# Fitting a minibinder to a helical patch on an RNase III domain

The site on this RNase III domain-containing protein from Teratosphaeriaceae posed a mixed chemical problem. A helix presented small alanines and a leucine beside charged and polar groups, so the 94-residue minibinder had to cover a nonpolar surface while accommodating its polar neighbours. All structures were modelled, and computation, not experiment, decided whether each replacement strengthened binding, weakened it or left it alone.

Target sequence: MPNKLGHAKSLIQDLAGYRFKDENLLLDALDTTGLRIQQSNQRLALLGDAILKFIILDEWYPTGTPKGAGNEHVSRIGSNANLAAAARLHGIEACVLTNPGHRGPVSQATLSTTVEAIIGAVYLDSEKDVDAVHTFMEALGLTVPGTGL

Starting binder: DRERARRAVLRKLIRAVARGRRLIVVIREAIRRGRRDEYEFFAYNYDRIARFPRRVRREDRHWLRDDGEIRAQYYELRRLLREVKALLARLRAQ

Here is the predicted structure of the unmutated complex.
Amino acid sequence: MPNKLGHAKSLIQDLAGYRFKDENLLLDALDTTGLRIQQSNQRLALLGDAILKFIILDEWYPTGTPKGAGNEHVSRIGSNANLAAAARLHGIEACVLTNPGHRGPVSQATLSTTVEAIIGAVYLDSEKDVDAVHTFMEALGLTVPGTGL
Amino acid sequence: DRERARRAVLRKLIRAVARGRRLIVVIREAIRRGRRDEYEFFAYNYDRIARFPRRVRREDRHWLRDDGEIRAQYYELRRLLREVKALLARLRAQ
Repeated sequence: MPNKLGHAKSLIQDLAGYRFKDENLLLDALDTTGLRIQQSNQRLALLGDAILKFIILDEWYPTGTPKGAGNEHVSRIGSNANLAAAARLHGIEACVLTNPGHRGPVSQATLSTTVEAIIGAVYLDSEKDVDAVHTFMEALGLTVPGTGL
Repeated sequence: DRERARRAVLRKLIRAVARGRRLIVVIREAIRRGRRDEYEFFAYNYDRIARFPRRVRREDRHWLRDDGEIRAQYYELRRLLREVKALLARLRAQ
């Protein structure tokens, strides 16, 4: 069976057509153990959260709907439940690096943080290519309703 | 040109069928784990693929008549969508 990093690379390439240049960024995003990186993936997730909100609002602004609609989109799309469901639908849960001996499902909060961390990793690895991040978010179903399908 | 249009419709159906199968797996898991708060995400994804059979009937009906591969994927997608809808109702009811 492929290792978790190799599995994640294939998954992200198949899902969104994105190839990481620096595989250590993807590894950092997947690593929730705190053993290799003291804060685990939390720094990448903080960056990814900001980028996620930016892209959601960038999609929202041209719609002309009131500020409250924009706030609702950010809150709903970026919620732990929504991000965790996206991770499970697209197979990201299987790619998460957990401590040895961990049993059972990855928590909703950890899955949410990991999705945000991968977004941060794509942003950095792509040299801040917002369109690449937007494409990745579209593949995960993390976009404002009413965009085409 | 005709073959290109056929492959485009078929590819979209195959992708929708794959998405439907994944939804069944993850919604069953959400039901088992009591994750009702994930309902809205899965309902959104159901709606995204549920539009496609209606679009095919409206815009590409001749393919359902003329192409066995497209017809097979179309009816498989409809079968999967019925199951996803039932699972969503169960998840919402928790």

In the starting model, the binder's first and second helices met around target L89, and the second continued across target A85 and A81. Every replacement below is in the binder, and each design was built from and compared with the best design so far.

## 1. Y44→Q

With Y44→Q, the binder was predicted to bind more tightly, and the replacement was kept. On the second helix, the tyrosine had only grazed target G141 and T143, and the glutamine made similarly faint contact with target R76 and P145. A smaller, flexible polar group may suit this rim better, although such light contacts do not explain the gain.

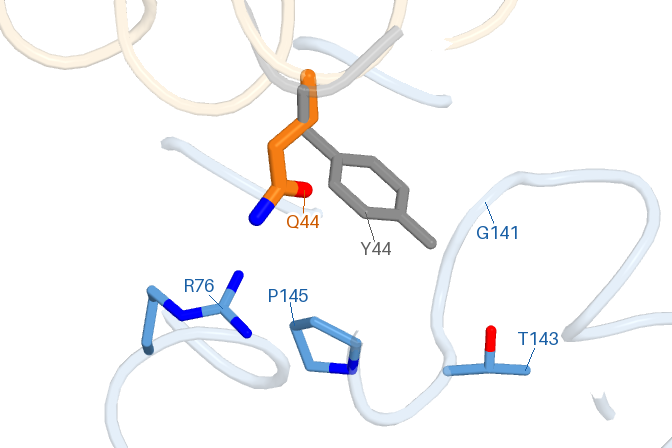
Y44→Q, with the old side chain in gray, the new one in orange, and target R76, G141, T143 and P145 in blue. The close-ups each come from a single predicted structure, whose polar contacts are dashed; some don't hold up in repeat predictions, and the text doesn't count them.

## 2. D37→F

The predicted effect of D37→F was strongly negative. The aspartate, early in the second helix, had rested against target A81 and hydrogen-bonded to target Q108. With phenylalanine, the binder could not be placed reliably. The ring cannot supply that hydrogen bond and may also have been too bulky.

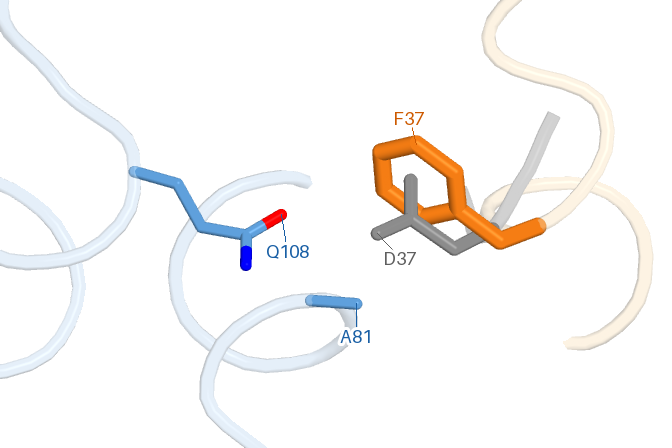
D37→F beside target A81 and Q108.

## 3. R22→D + V26→L

The design carrying R22→D + V26→L was predicted to bind far more weakly. On the first helix, R22 had hydrogen-bonded to the backbone of target R88 and L89, while V26 lay against those same residues. No dependable arrangement emerged for the variant. Aspartate lacks arginine's reach and hydrogen-bond donors, and leucine needs more room than valine, so either could have been responsible.

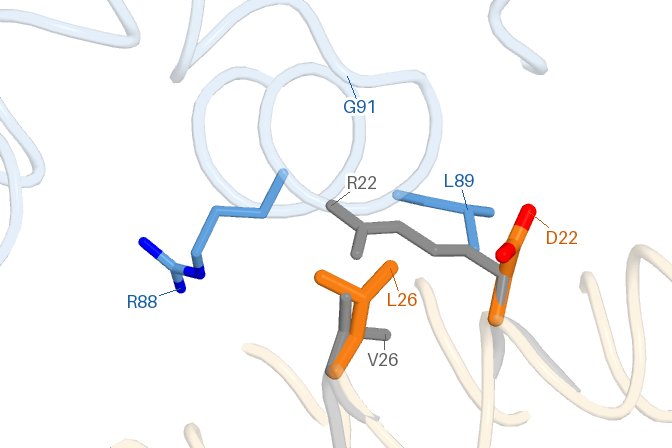
R22→D + V26→L laid onto the earlier design's pose, with target R88, L89 and G91.

## 4. N45→Q + R48→M

Together, N45→Q + R48→M were expected to help, and both second-helix replacements were carried forward. Glutamine preserved the asparagine's contact with target L89. The arginine had brushed target G141 and T143, whereas methionine found no consistent partner in this model. A longer amide or the removal of a poorly paired charge might have contributed, but this comparison could not separate them.

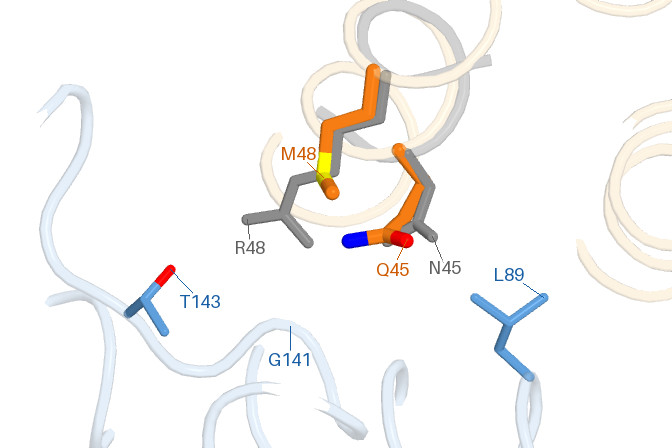
N45→Q + R48→M with target L89, G141 and T143.

## 5. R19→L

R19→L had a positive predicted effect and joined the best design so far. This first-helix position touched target L89 before and after, while binder E38 lost its contact with target A81. Leucine plausibly gave the target's leucine a better nonpolar partner, without the cost of partly shielding a charge from water.

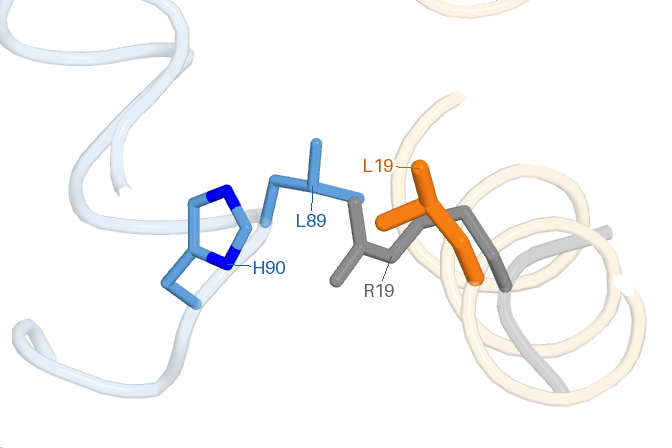
R19→L near target L89 and H90.

## 6. R22→P + F41→W

Combining R22→P + F41→W was expected to hurt badly. Binder R22 had bonded to the target backbone, and F41, on the second helix, had covered target N82, A85, A86, L89 and G141. The variant's position on the target was uncertain. Proline removes the arginine's hydrogen bonds and tends to disrupt helices, while tryptophan may crowd the patch. Neither effect was isolated.

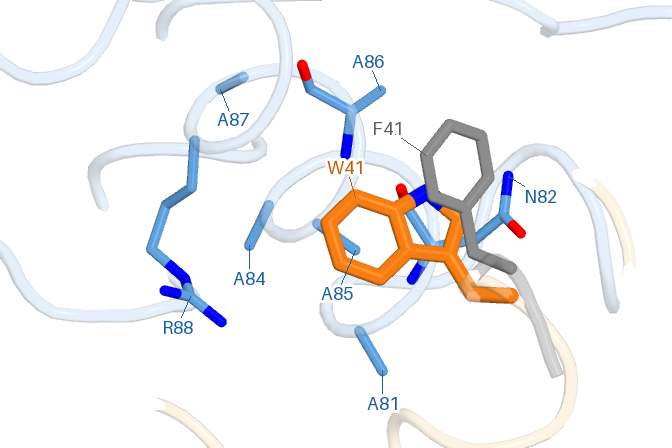
F41→W laid onto the earlier design's pose, with target residues A81 through R88.

## 7. V26→F + F41→W

Much weaker binding was predicted for V26→F + F41→W. The binder's valine had sat against target R88 and L89, and its phenylalanine across the patch around target A85. With both enlarged, no convincing complex was obtained. Extra bulk may have held the helices off the target, though the blame could not be assigned to either ring alone.

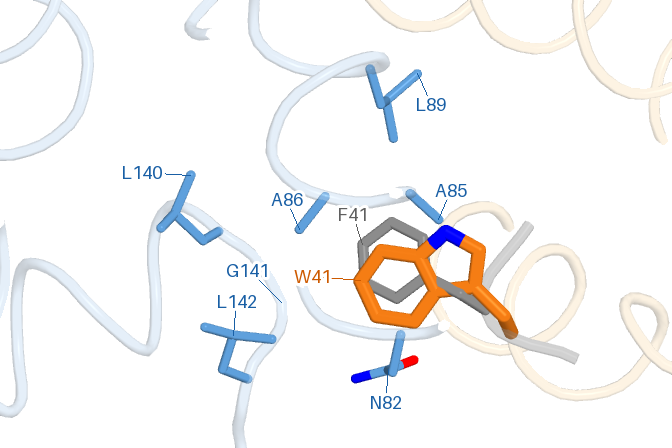
F41→W among target N82, A85, A86, L89 and L140 through L142.

## 8. R92→E

The R92→E design was predicted to bind more tightly and became the best design so far. Neither side chain at this third-helix position held a contact with the target, although R35 in the binder's loop newly leaned against target R88. The contacts offered no direct explanation. One possibility is that an acidic residue eased charge repulsion in this arginine-rich binder.

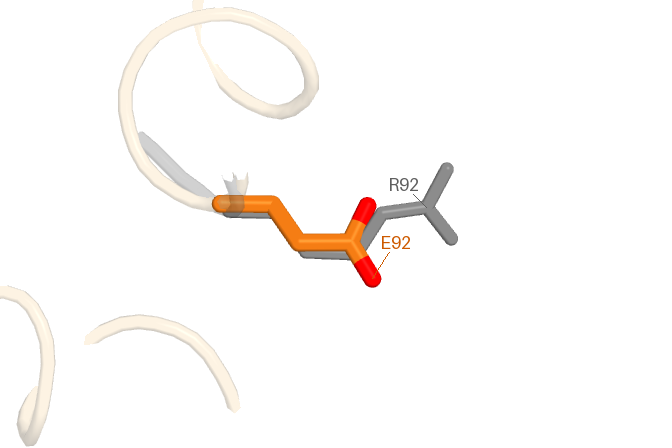
R92→E, with no target residue close enough to be drawn.

## 9. E38→R

For E38→R, the predicted effect was large and negative. The second-helix glutamate had touched target A85, formed a salt bridge with target R88 and hydrogen-bonded to target Q108. Arginine merely skimmed A85, and the binder shifted, probably because attraction to R88 had become repulsion.

New contacts appeared, including a salt bridge from binder E40 to target R76. However, binder V26 left target R88 and L89, and binder R33 left target P105.

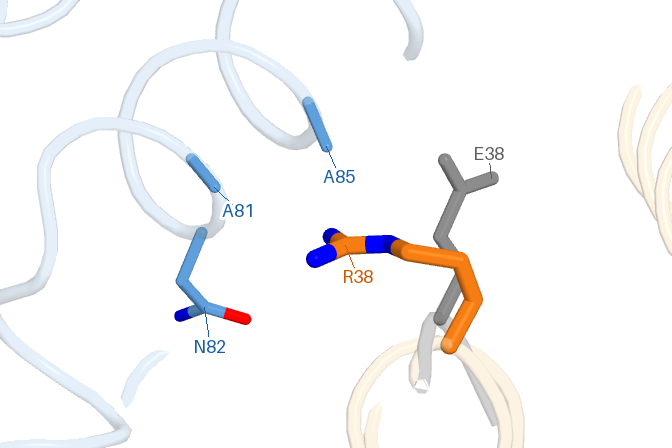
E38→R with the old binder laid onto the new pose, beside target A81, N82 and A85.

## 10. F41→M

F41→M left predicted binding essentially unchanged, so phenylalanine stayed. Methionine still reached target N82, A85, A86 and G141, but no longer L89. Binder F42 picked up that leucine, while binder Q44 and Q45 gained hydrogen bonds to the target's G141 backbone and H90, respectively. These adjustments may have compensated for the missing ring.

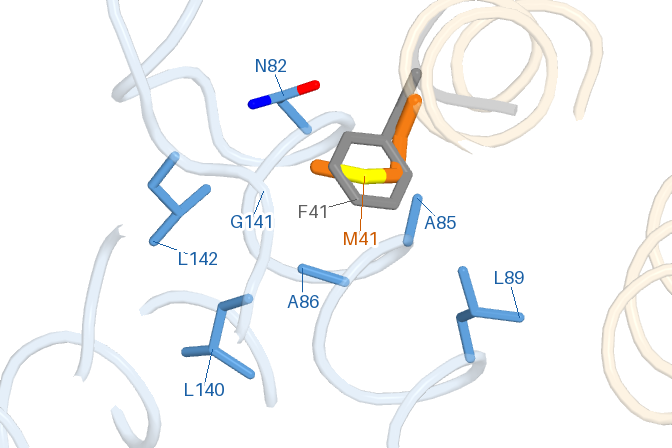
F41→M with target N82, A85, A86, L89 and L140 through L142.

## 11. R22→F

With R22→F, the design was predicted to bind much more weakly. Arginine had both lain along target L89 and hydrogen-bonded to its backbone, whereas the variant had no well-defined placement. Phenylalanine offers nonpolar surface but no side-chain donor, which suggested that the backbone bond, or arginine's slender flexibility, mattered here.

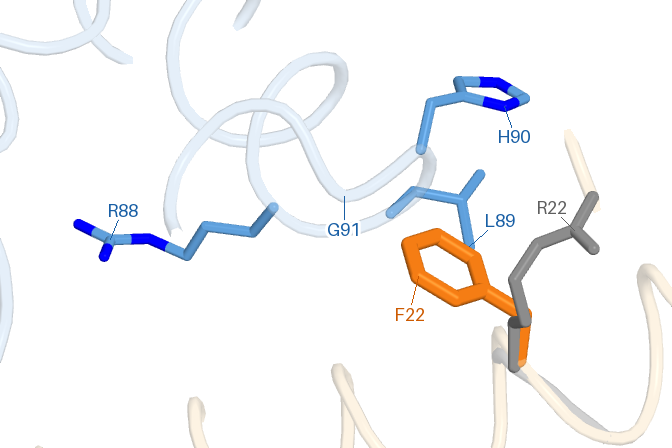
R22→F laid onto the earlier design's pose, with target R88, L89, H90 and G91.

## 12. M48→R

Restoring arginine through M48→R was expected to hurt. In the best design so far, methionine now touched target L149. Arginine instead hydrogen-bonded to the backbone of target E138. Elsewhere, target R88 gained a salt bridge with binder E29, but lost its packing with binder R35 and came near the like charge of binder R33. Binder E38 also lost its bond to target Q108. This single reversal suggested that methionine had contributed to the gain in design 4.

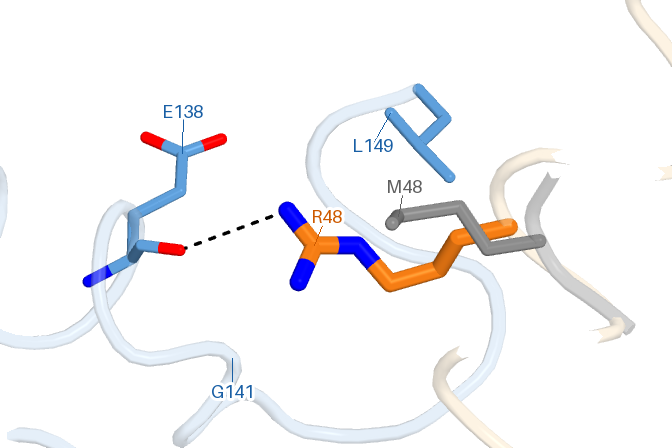
M48→R near target E138, G141 and L149.

## 13. M48→F

The predicted effect of M48→F was negative, and methionine was retained. Its contact with target L149 disappeared, and the ring found no lasting substitute. Nonpolar character alone therefore seemed insufficient. Methionine's flexible chain may have reached a surface that the rigid ring could not.

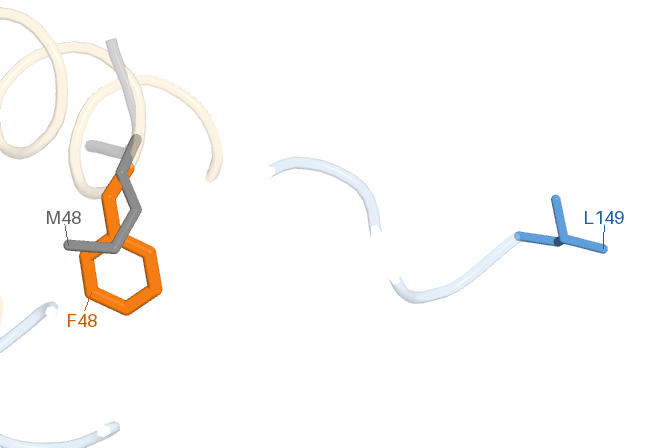
M48→F with target L149.

## 14. D37→V + E38→D

The D37→V + E38→D design was predicted to bind more weakly. Valine only brushed target A81 and Q108, without the former hydrogen bond. The shorter acid at binder position 38 kept the contact with target A85 and the salt bridge to target R88, but also lost its bond to Q108.

On the binder's first helix, R22 lost its backbone bond, V26 parted from target R88, and R33 from target P105. Keeping the charge pair was apparently not enough, although the two replacements could not be judged separately.

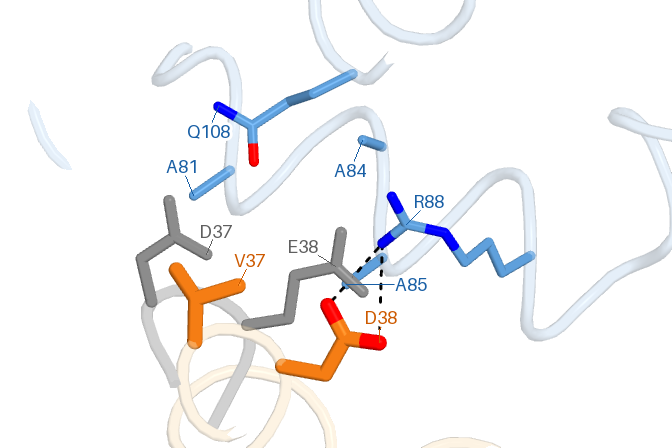
D37→V + E38→D with target A81, A84, A85, R88 and Q108.

## 15. R33→L

R33→L was predicted to be neutral and was not carried forward. Near the end of the first helix, arginine had rested on target P105, which leucine scarcely reached. That peripheral contact probably contributed little, or its loss was offset by removing a positive charge.

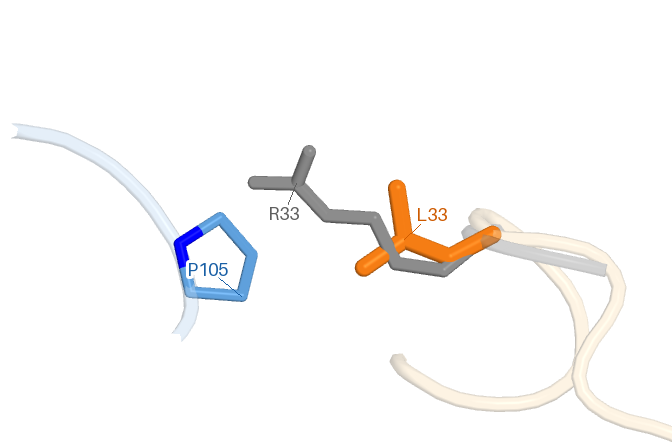
R33→L beside target P105.

## What this target wants from a binder

The overall best was design 8, carrying R19→L + Y44→Q + N45→Q + R48→M + R92→E. It was predicted to bind far more tightly than the start, and its interface was modelled with confidence.

Final binder: DRERARRAVLRKLIRAVALGRRLIVVIREAIRRGRRDEYEFFAQQYDMIARFPRRVRREDRHWLRDDGEIRAQYYELRRLLREVKALLARLEAQ

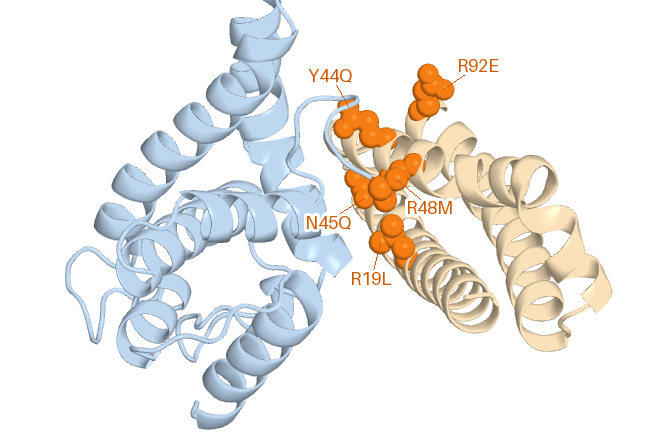
The final complex, with the target in pale blue, the binder in pale orange, and side chains that differ from the start as orange spheres.

The predictions favored a mostly nonpolar cover for target L89, built from binder L19, L23, V26 and F41, with Q45 alongside. Binder F41 and F42 extended it over target A85, and methionine served about equally well at 41. At the binder's rim, glutamine was preferred to tyrosine at 44, and methionine to arginine or phenylalanine at 48. Away from the interface, glutamate was preferred to arginine at 92.

They also favored specific polar anchors on the binder: arginine at 22 to reach the backbone of target L89, aspartate at 37 for target Q108, and glutamate at 38, long enough to engage both target R88 and Q108. The clearest things to avoid were phenylalanine at binder position 22 or 37 and arginine at 38. Aspartate or proline at 22, larger side chains at 26, tryptophan at 41, valine at 37 and aspartate at 38 were also disfavored, but only on the evidence of paired replacements.